# Antibody mutations at a strand and helix surface of a PqqD family chaperone

A surface that mixes exposed hydrophobic side chains, polar backbone and acidic residues asks a binder to exclude water without leaving polar groups unpaired. Here an antibody Fv faced such a site on a PqqD family peptide modification chaperone from Cyanophyceae. All structures and binding outcomes below were predicted by computation, not measured.

Target: MSVLKAAPAITVDSTVVCIGNQVSSSLEDGAVLLDLDSGVYYGLNSIGFYIWTLMKSPIRIGHLLSCLLEDYEVDPQVCEQEVLDLARSLASEGLIQVVTEACP

Starting Fv: VH: QVHLVQSGSELKKPGASVKVSCKASGYTYTDFNAKWVRQAPGQGLEWMGWIFALIDKTAYAQGFTGRFVFSLDTSVDTAFLEISSLKTEDTGIYYCATDPEPDLYLGGGDDDNRDVWGRGTLVTVSS VL: QSVLTQPPSASGTPGQSVNISCSGSSSNIGRYGVYWYQQLPGTAPKLLIYRNNKLASGVPDRFSGSKSDTSASLAISGLRSEDEADYYCATADSRLKAFLFGGGTKLTVL

Backbone model:
């Protein structure tokens, strides 16, 4: 009987928020995101950067998906998978965290 | 295909200065950043810090905040490490590298950014 | 004193599998993505693994990475003589506000 610690269980019901100390700079088709403590930087395309800016405040993944589907012509199932993959990548780099919060 | 070409070996006396260069070639699109790593003889890798011109930030790891200066000339895609008041314990190989950055894209698979390292510059400080 | 602790050496015979461990804490491995580097004798380091378990481009899939809680592991299956090298884990640390390398593990292939 073991409890898996630190593995983020990110689903559409999860609420996430940026953590740490980062700066960003816009590029022609995306952005660079730099972690000021580690010196590690990340490239994001335009949609990835939009998602990042939404995560500056706590946001449920499902609500984030709704925002994207209103603004973009994408397959909802593909969009969901890509957003979850991005969120898991950000969490694995320590750039976002899951907050345990009951929402409205 | 990006390369980092570092300047050649240096033999210096204590108290002197050295300036190591790290030129990026094969670049076609974005600002060059540089990370610096030291490896003393027979020792492991030691993170020194980084310079990132696009955001105008530089950071030095503890132990490298005095005599070590990073600079970057973006007009020729060349990073520099200057070490002043050299000590014998500064002997080692100095590597420049780009950030081992993961690509975080919506709609794509995992495209990695290749980790790019220079071959290293041996600096020997000896009386 | 390395914040990220690795065994100083490891060994195996061709065709075997080996694991190289990296022990840290909640402020580093427990929070940030773990990277693994290979340094062949006389050469610069080369990235093998990023974000805990992702293979860098051109790295064969007999290399794999994992982490659990505050520890990480690099696994190498089907050992070959060209795998003889030093291996370093690396990650950020929130308390030190720095990127860190482990002390390194010298792998010998017998």
């Amino acid at each position: 009987m073991s409890v898996l610690k630190a593995a983020p269980a990110i689903t559409v019901d999860s609420t996430v928020v940026c953590i740490g100390n980062q700066v960003s700079s816009s590029l022609e088709d995306g952005a660079v995101l730099l972690d000021l403590d580690s010196g590690v930087y990340y490239g994001l395309n335009s949609i990835g950067f939009y998602i990042w800016t939404l995560m500056k405040s706590p946001i449920r993944i499902g609500h984030l998906l709704s925002c994207l589907l209103e603004d973009y012509e994408v397959d909802p199932q593909v969009c969901e998978q890509e957003v979850l993959d991005l969120a898991r990548s950000l969490a694995s780099e320590g750039l976002i965290q899951v907050v345990t919060e009951a929402c409205p | 295909q990006v390369h980092l070409v570092q300047s050649g070996s240096e033999l210096k006396k204590p108290g002197a200065s050295v300036k190591v260069s790290c030129k990026a070639s094969g670049y076609t699109y974005t600002d060059f950043n540089a990370k610096w790593v030291r490896q003393a003889p027979g020792q492991g890798l030691e993170w020194m810090g980084w310079i990132f011109a696009l955001i105008d930030k530089t950071a030095y790891a503890q132990g490298f905040t005095g005599r070590f200066v990073f600079s970057l000339d973006t007009s020729v895609d060349t990073a520099f490490l200057e070490i002043s008041s050299l000590k014998t314990e500064d002997t080692g190989i100095y590597y420049c590298a780009t950030d081992p950055e993961p690509d975080l894209y919506l709609g794509g698979g995992d495209d990695d950014n290749r980790d790019v390292w220079g071959r290293g510059t041996l600096v020997t400080v000896s009386s | 004193q390395s914040v990220l602790t690795q065994p100083p050496s490891a060994s195996g015979t061709p065709g075997q599998s080996v694991n190289i461990s990296c022990s840290g804490s909640s402020s580093n491995i427990g929070r940030y993505g773990v990277y693994w580097y290979q340094q062949l004798p006389g050469t610069a380091p080369k990235l093998l693994i990023y974000r805990n378990n992702k293979l860098a481009s051109g790295v064969p899939d007999r290399f794999s990475g994992s982490k659990s809680d505050t520890s990480a592991s690099l696994a190498i299956s089907g050992l070959r003589s060209e795998d003889e090298a030093d291996y370093y884990c690396a990650t950020a640390d929130s308390r030190l506000k720095a990127f860190l390398f482990g002390g390194g593990t010298k792998l010998t292939v017998l």

Numbering is sequential along each chain and follows no antibody scheme. Binder residues are marked heavy or light, and all others belong to the target. Each candidate was made from the running best and compared with it.

## The Tyr41 region and the acidic loop

The first candidate combined heavy Asp99→Ser and light Tyr32→Asp. The original aspartate lay against Tyr41, while the binder's tyrosine grazed Asp35, Ser92, Glu93 and Gly94. The pair was computed to be unfavorable and was discarded. No reliable pose emerged, so repulsion from Asp35 and Glu93 remained only a possible cause.

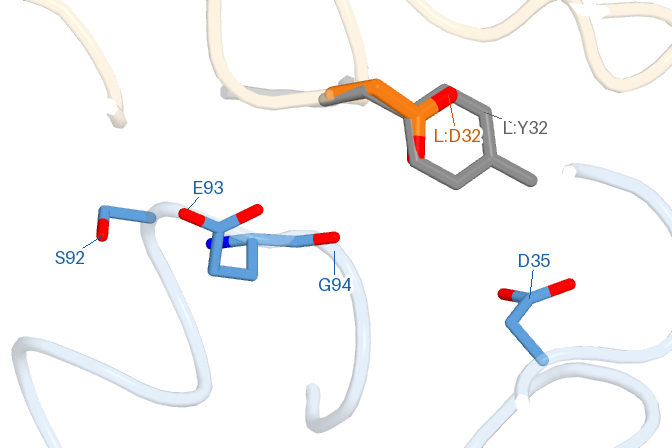
Light Tyr32→Asp, overlaid on the earlier pose near Asp35, Ser92, Glu93 and Gly94, with the old side chain gray, the new one orange and target residues blue. These views use one predicted model apiece and draw its polar contacts as dashes; the text goes by what most predictions agree on, which may be fewer bonds.

Heavy Glu101→Phe and light Lys97→Arg replaced residues that brushed Tyr41 and rested on Asp37, respectively. A predicted gain made this the running best. The phenylalanine still made little contact, but the arginine formed a salt bridge with Asp37. Elsewhere, heavy Phe32 met Tyr41, heavy Asn33 hydrogen-bonded to the Gly39 backbone, and heavy Leu104 reached Ser89. Both charge pairing and resettling may have contributed.

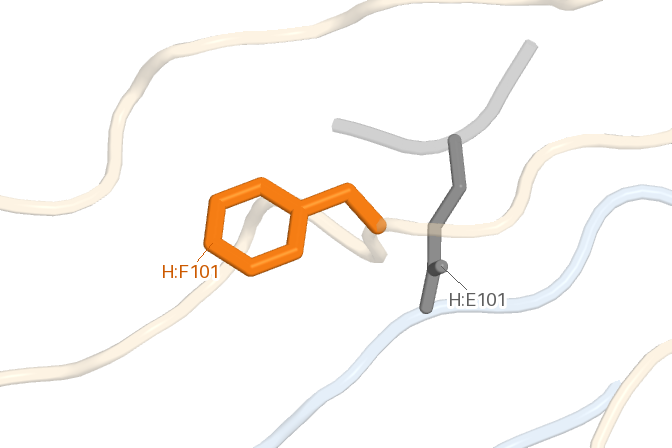
Heavy Glu101→Phe, with the old binder overlaid on the new pose and no target residue near enough to draw.

## The strand face and its rim

Heavy Asn33→Ala, heavy Ile55→Phe and light Tyr32→Arg came together. The asparagine had contacted Gly39 and Tyr41, the isoleucine had covered Val23 and Leu34, and the tyrosine had skimmed the acidic rim around Asp35. The combination was computed to be favorable, and all three were carried forward. The alanine retained Tyr41, the phenylalanine extended its reach to Ser24, Ser25 and Val32, and the arginine formed a salt bridge with Asp35. Heavy Leu104 also gained a backbone hydrogen bond with Gly43. Broader strand coverage and complementary charge plausibly helped, although no mutation was isolated.

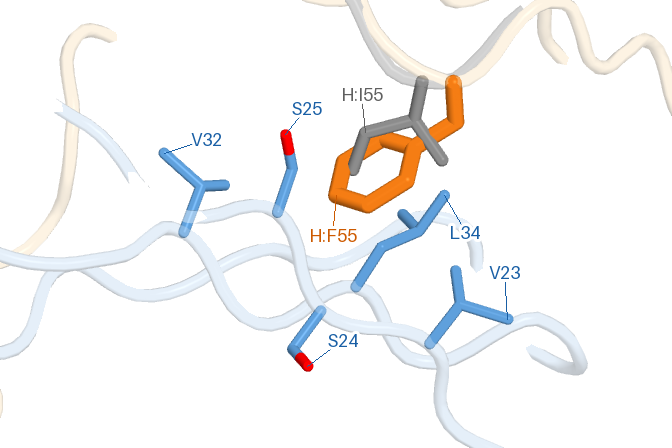
Heavy Ile55→Phe beside Val23, Ser24, Ser25, Val32 and Leu34.

Heavy Tyr105→Trp altered a residue lying on Asn45, and light Gly30→Leu one without a stable target contact. Predicted binding was essentially unchanged, and neither was kept. The tryptophan touched Leu44 as well as Asn45, while the leucine found no partner, suggesting that extra bulk offered little here.

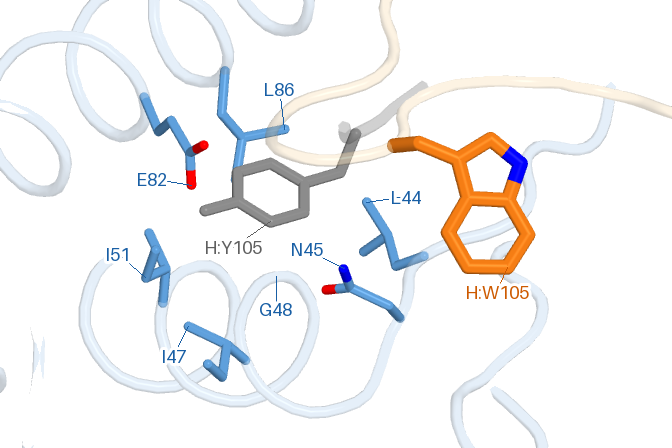
Heavy Tyr105→Trp with nearby residues including Leu44, Asn45, Glu82 and Leu86.

The next candidate carried heavy Phe55→Asp, heavy Arg114→Ser and light Arg97→Lys. The phenylalanine had spanned the strand face, heavy Arg114 had no consistent partner, and light Arg97 lay against Asp37. The outcome was a predicted loss. Although the lysine retained Asp37, the aspartate disengaged and heavy Leu54 lost Val32. Uncovering the hydrophobic patch was a likely cost.

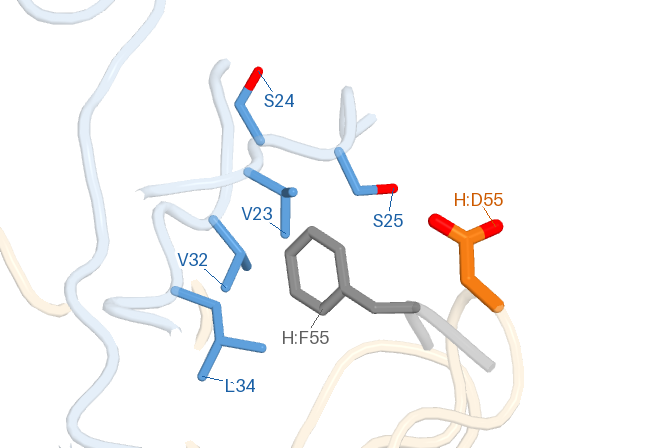
Heavy Phe55→Asp beside Val23, Ser24, Ser25, Val32 and Leu34.

## The strand edge and adjoining helix

Heavy Leu104→Ile was joined by light Arg51→Tyr and light Arg97→Tyr. The leucine had contacted Tyr42, Leu44 and the Gly43 backbone, light Arg51 had formed a salt bridge with Glu93, and light Arg97 had touched Asp37. This set was computed to be unfavorable. The isoleucine added Leu86 and Leu90, and both tyrosines stayed against the acidic residues. Removing two positive charges may have outweighed the added packing.

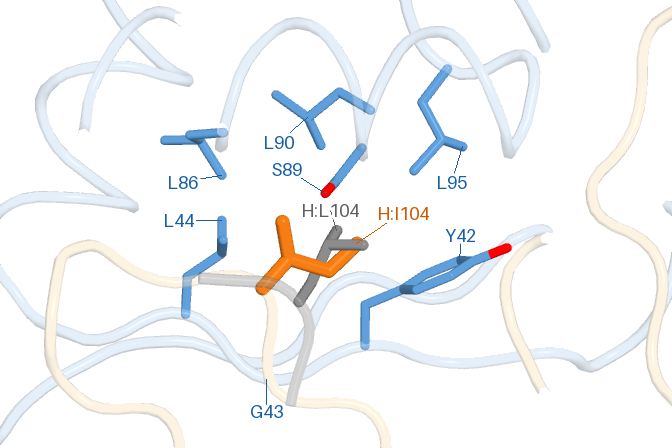
Heavy Leu104→Ile among residues including Tyr42, Gly43, Leu44, Leu86 and Leu90.

Heavy Asp99→His and heavy Asp103→Glu changed one aspartate that hydrogen-bonded to Tyr41 and another that grazed Gly43. A predicted loss followed. The histidine merely brushed Val40, and the glutamate remained peripheral. Heavy Trp50 lost Leu34 and Leu36, while heavy Phe52 exchanged Val32 for Gly39, suggesting a disturbance of the aromatic packing.

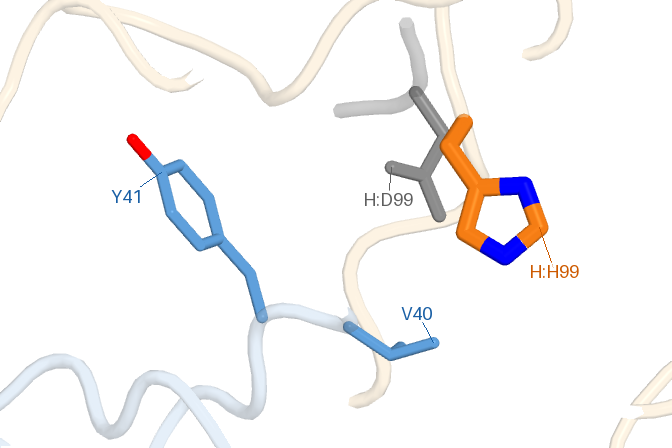
Heavy Asp99→His near Val40 and Tyr41.

Heavy Phe32→Ile and heavy Asp99→Ala both replaced partners of Tyr41, one packing and one hydrogen-bonding. The computed effect was about neutral, and the running best stood. Both new residues made only glancing contact with Tyr41, and light Arg51 lost its salt bridge with Glu93. The contacts did not explain why these losses were tolerated.

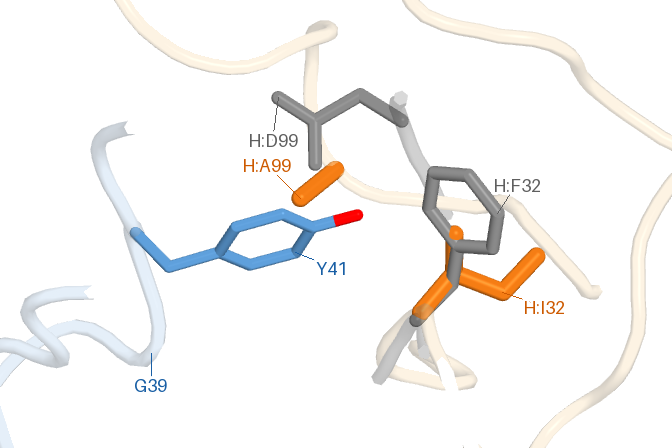
Heavy Asp99→Ala and heavy Phe32→Ile near Gly39 and Tyr41.

Another candidate combined heavy Lys35→Phe, heavy Asp99→Glu and light Arg32→Trp. The lysine had skimmed Gly39 through Tyr41, the aspartate had bonded to Tyr41, and the arginine had paired with Asp35. Together they gave a predicted loss. The phenylalanine settled on Gly39 and Tyr41, and the tryptophan on Asp35 and Gly94, but the glutamate only grazed Val40 and Tyr41. Aromatic contact apparently did not compensate for the missing polar interactions.

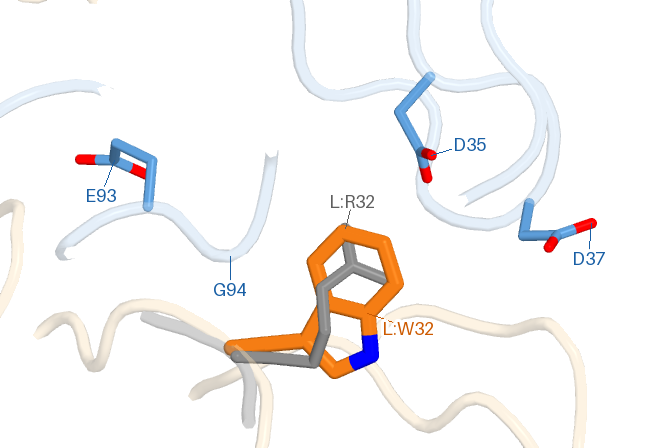
Light Arg32→Trp near Asp35, Asp37, Glu93 and Gly94.

## The hydrophobic patch and the helix flank

Heavy Phe52→Leu and light Arg97→Asn replaced a ring lying on Val32, Leu34 and Tyr41 and a cation beside Asp37. The predicted loss was large. The leucine no longer reached Val32, and the asparagine scarcely met Asp37, so the shorter side chains probably compromised two separate regions.

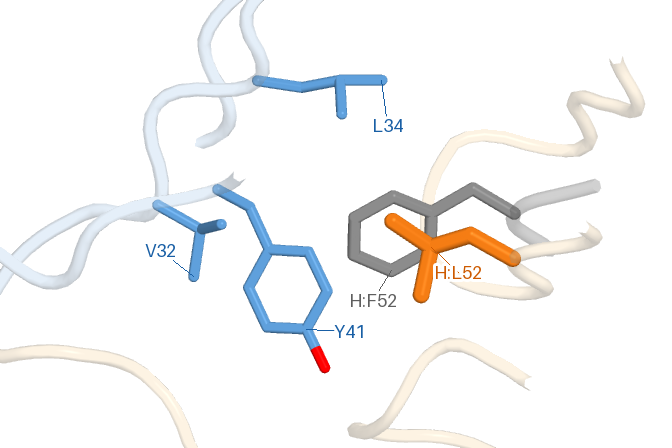
Heavy Phe52→Leu beside Val32, Leu34 and Tyr41.

Heavy Leu106→Ile, at a contact with Glu82, accompanied light Gly33→Arg, where the glycine lightly touched Ser92 and Glu93. This candidate was computed to be strongly unfavorable. The isoleucine retained Glu82, and the arginine hydrogen-bonded to Ser89 and Ser92 and formed a salt bridge with Glu93. However, light Tyr35 lost its hydrogen bond to Glu93, light Arg51 its packing there, and heavy Asp99 its backbone bond to Tyr41. A long side chain in place of glycine may have displaced established contacts.

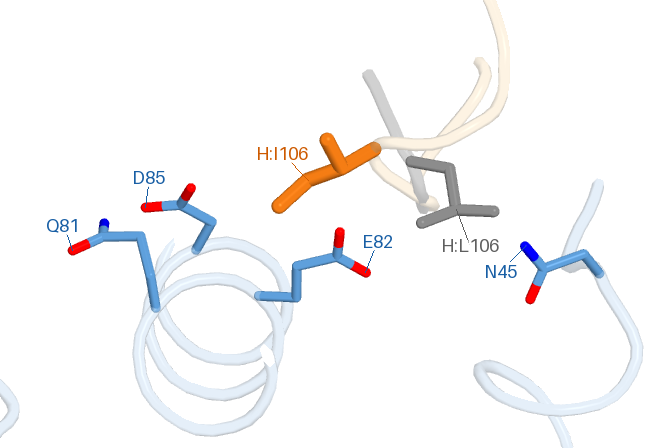
Heavy Leu106→Ile near Asn45, Gln81, Glu82 and Asp85.

Heavy Phe55→Trp, heavy Asp99→Met and heavy Leu106→Asn altered contacts with the strand face, Tyr41 and Glu82, respectively. They produced a predicted loss. The tryptophan covered the same residues as before, but the methionine had no lasting contact, the asparagine only brushed Asn45, and heavy Leu54 lost Val32. The larger ring seemingly offered too little to offset these changes.

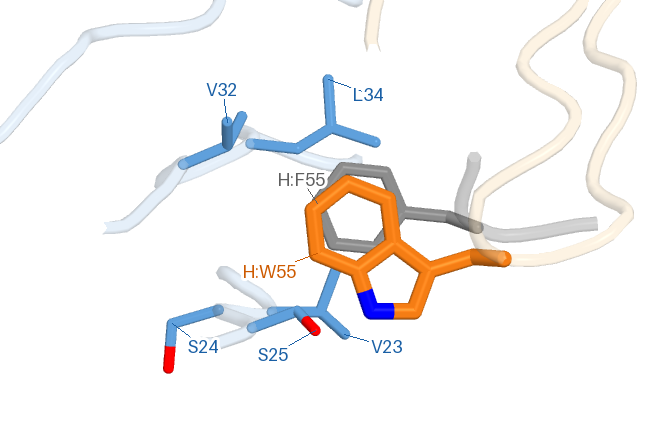
Heavy Phe55→Trp beside Val23, Ser24, Ser25, Val32 and Leu34.

## The heavy CDR3 loop along Tyr41 to Asn45

Heavy Trp50→Leu, heavy Pro102→Trp and heavy Leu106→Asn were tested together. The original tryptophan covered Leu34, Leu36 and Gly39, the proline met Tyr41, Tyr42 and the Gly43 backbone, and the leucine touched Glu82. The result was computed to be unfavorable. Heavy Leu50 kept only Gly39, heavy Trp102 lost Tyr41, and heavy Asn106 just grazed Asn45. Reduced hydrophobic coverage was a plausible cause.

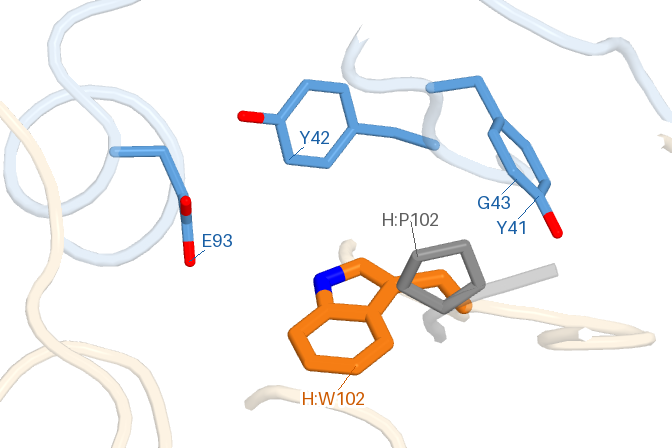
Heavy Pro102→Trp near Tyr41, Tyr42, Gly43 and Glu93.

Heavy Phe52→Leu was then combined with heavy Asp103→Glu and heavy Tyr105→Phe. The old phenylalanine lay on Val32, Leu34 and Tyr41, the aspartate skimmed Gly43, and the tyrosine rested on Asn45. A loss was predicted. The leucine held only Leu34, the glutamate stayed marginal, and the new phenylalanine met Leu86. Heavy Phe55 also lost Val32, again suggesting a penalty for uncovering the strand face.

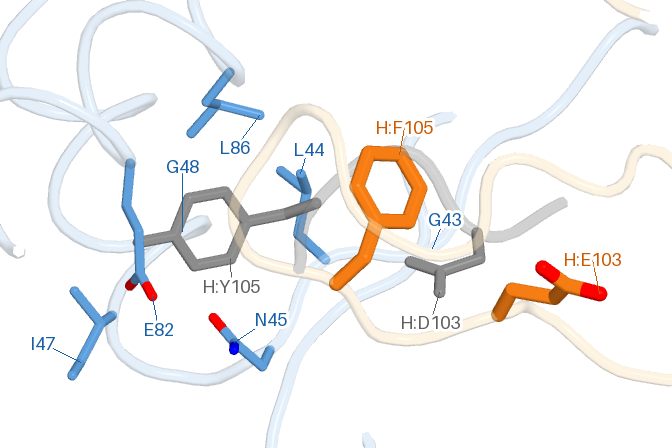
Heavy Tyr105→Phe and heavy Asp103→Glu near residues including Gly43, Leu44, Asn45 and Leu86.

Heavy Phe32→Ile and heavy Tyr105→Asn replaced rings resting on Tyr41 and Asn45, respectively. The pair brought a predicted gain and was retained. The isoleucine made little contact with Tyr41, whereas the asparagine lay against Leu44 and hydrogen-bonded to the Asn45 backbone. Because heavy Phe32→Ile had also appeared in a neutral candidate, the new bond was an attractive explanation, though it was never tested alone.

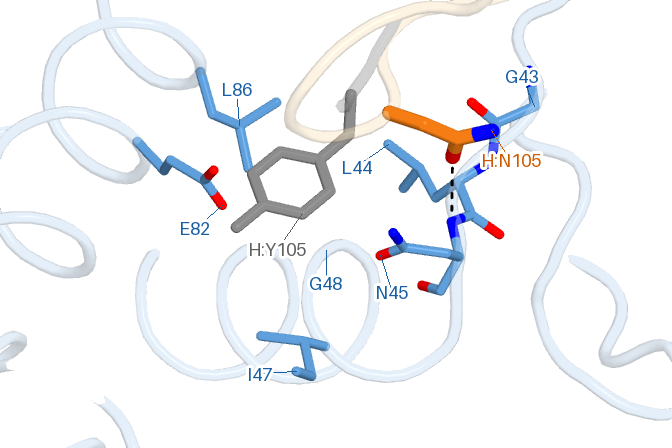
Heavy Tyr105→Asn near residues including Gly43, Leu44, Asn45 and Leu86.

## The interface as a whole

That last candidate was the overall best, with a large predicted gain over the start and a moderately confident modelled interface. It carried heavy Phe32→Ile, Asn33→Ala, Ile55→Phe, Glu101→Phe and Tyr105→Asn, together with light Tyr32→Arg and Lys97→Arg.

Final Fv: VH: QVHLVQSGSELKKPGASVKVSCKASGYTYTDIAAKWVRQAPGQGLEWMGWIFALFDKTAYAQGFTGRFVFSLDTSVDTAFLEISSLKTEDTGIYYCATDPFPDLNLGGGDDDNRDVWGRGTLVTVSS VL: QSVLTQPPSASGTPGQSVNISCSGSSSNIGRRGVYWYQQLPGTAPKLLIYRNNKLASGVPDRFSGSKSDTSASLAISGLRSEDEADYYCATADSRLRAFLFGGGTKLTVL

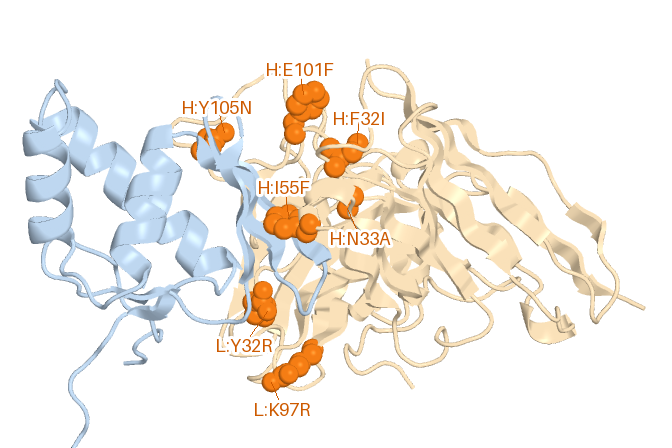
The final complex, with the target pale blue, the binder pale orange and side chains that differ from the start as orange spheres.

The predictions favored aromatic coverage of the target's Val23, Val32, Leu34, Leu36 and Tyr41 by heavy Trp50, Phe52 and Phe55. Along the strand edge, they favored compact packing by heavy Pro102, backbone pairing between heavy Leu104 and Gly43, and a small polar residue at heavy 105 that could bond to the Asn45 backbone. The acidic rim was best matched by arginines at light 32, 51 and 97, facing Asp35, Glu93 and Asp37, with light Tyr35 also bonding to Glu93.

Since mutations always came in groups, these positional preferences were inferences. On that basis, the predictions argued against replacing the central aromatics with leucine or aspartate, removing the rim's positive charges, enlarging heavy Asp99, or putting a bulky residue in place of light Gly33, even one that made new contacts of its own.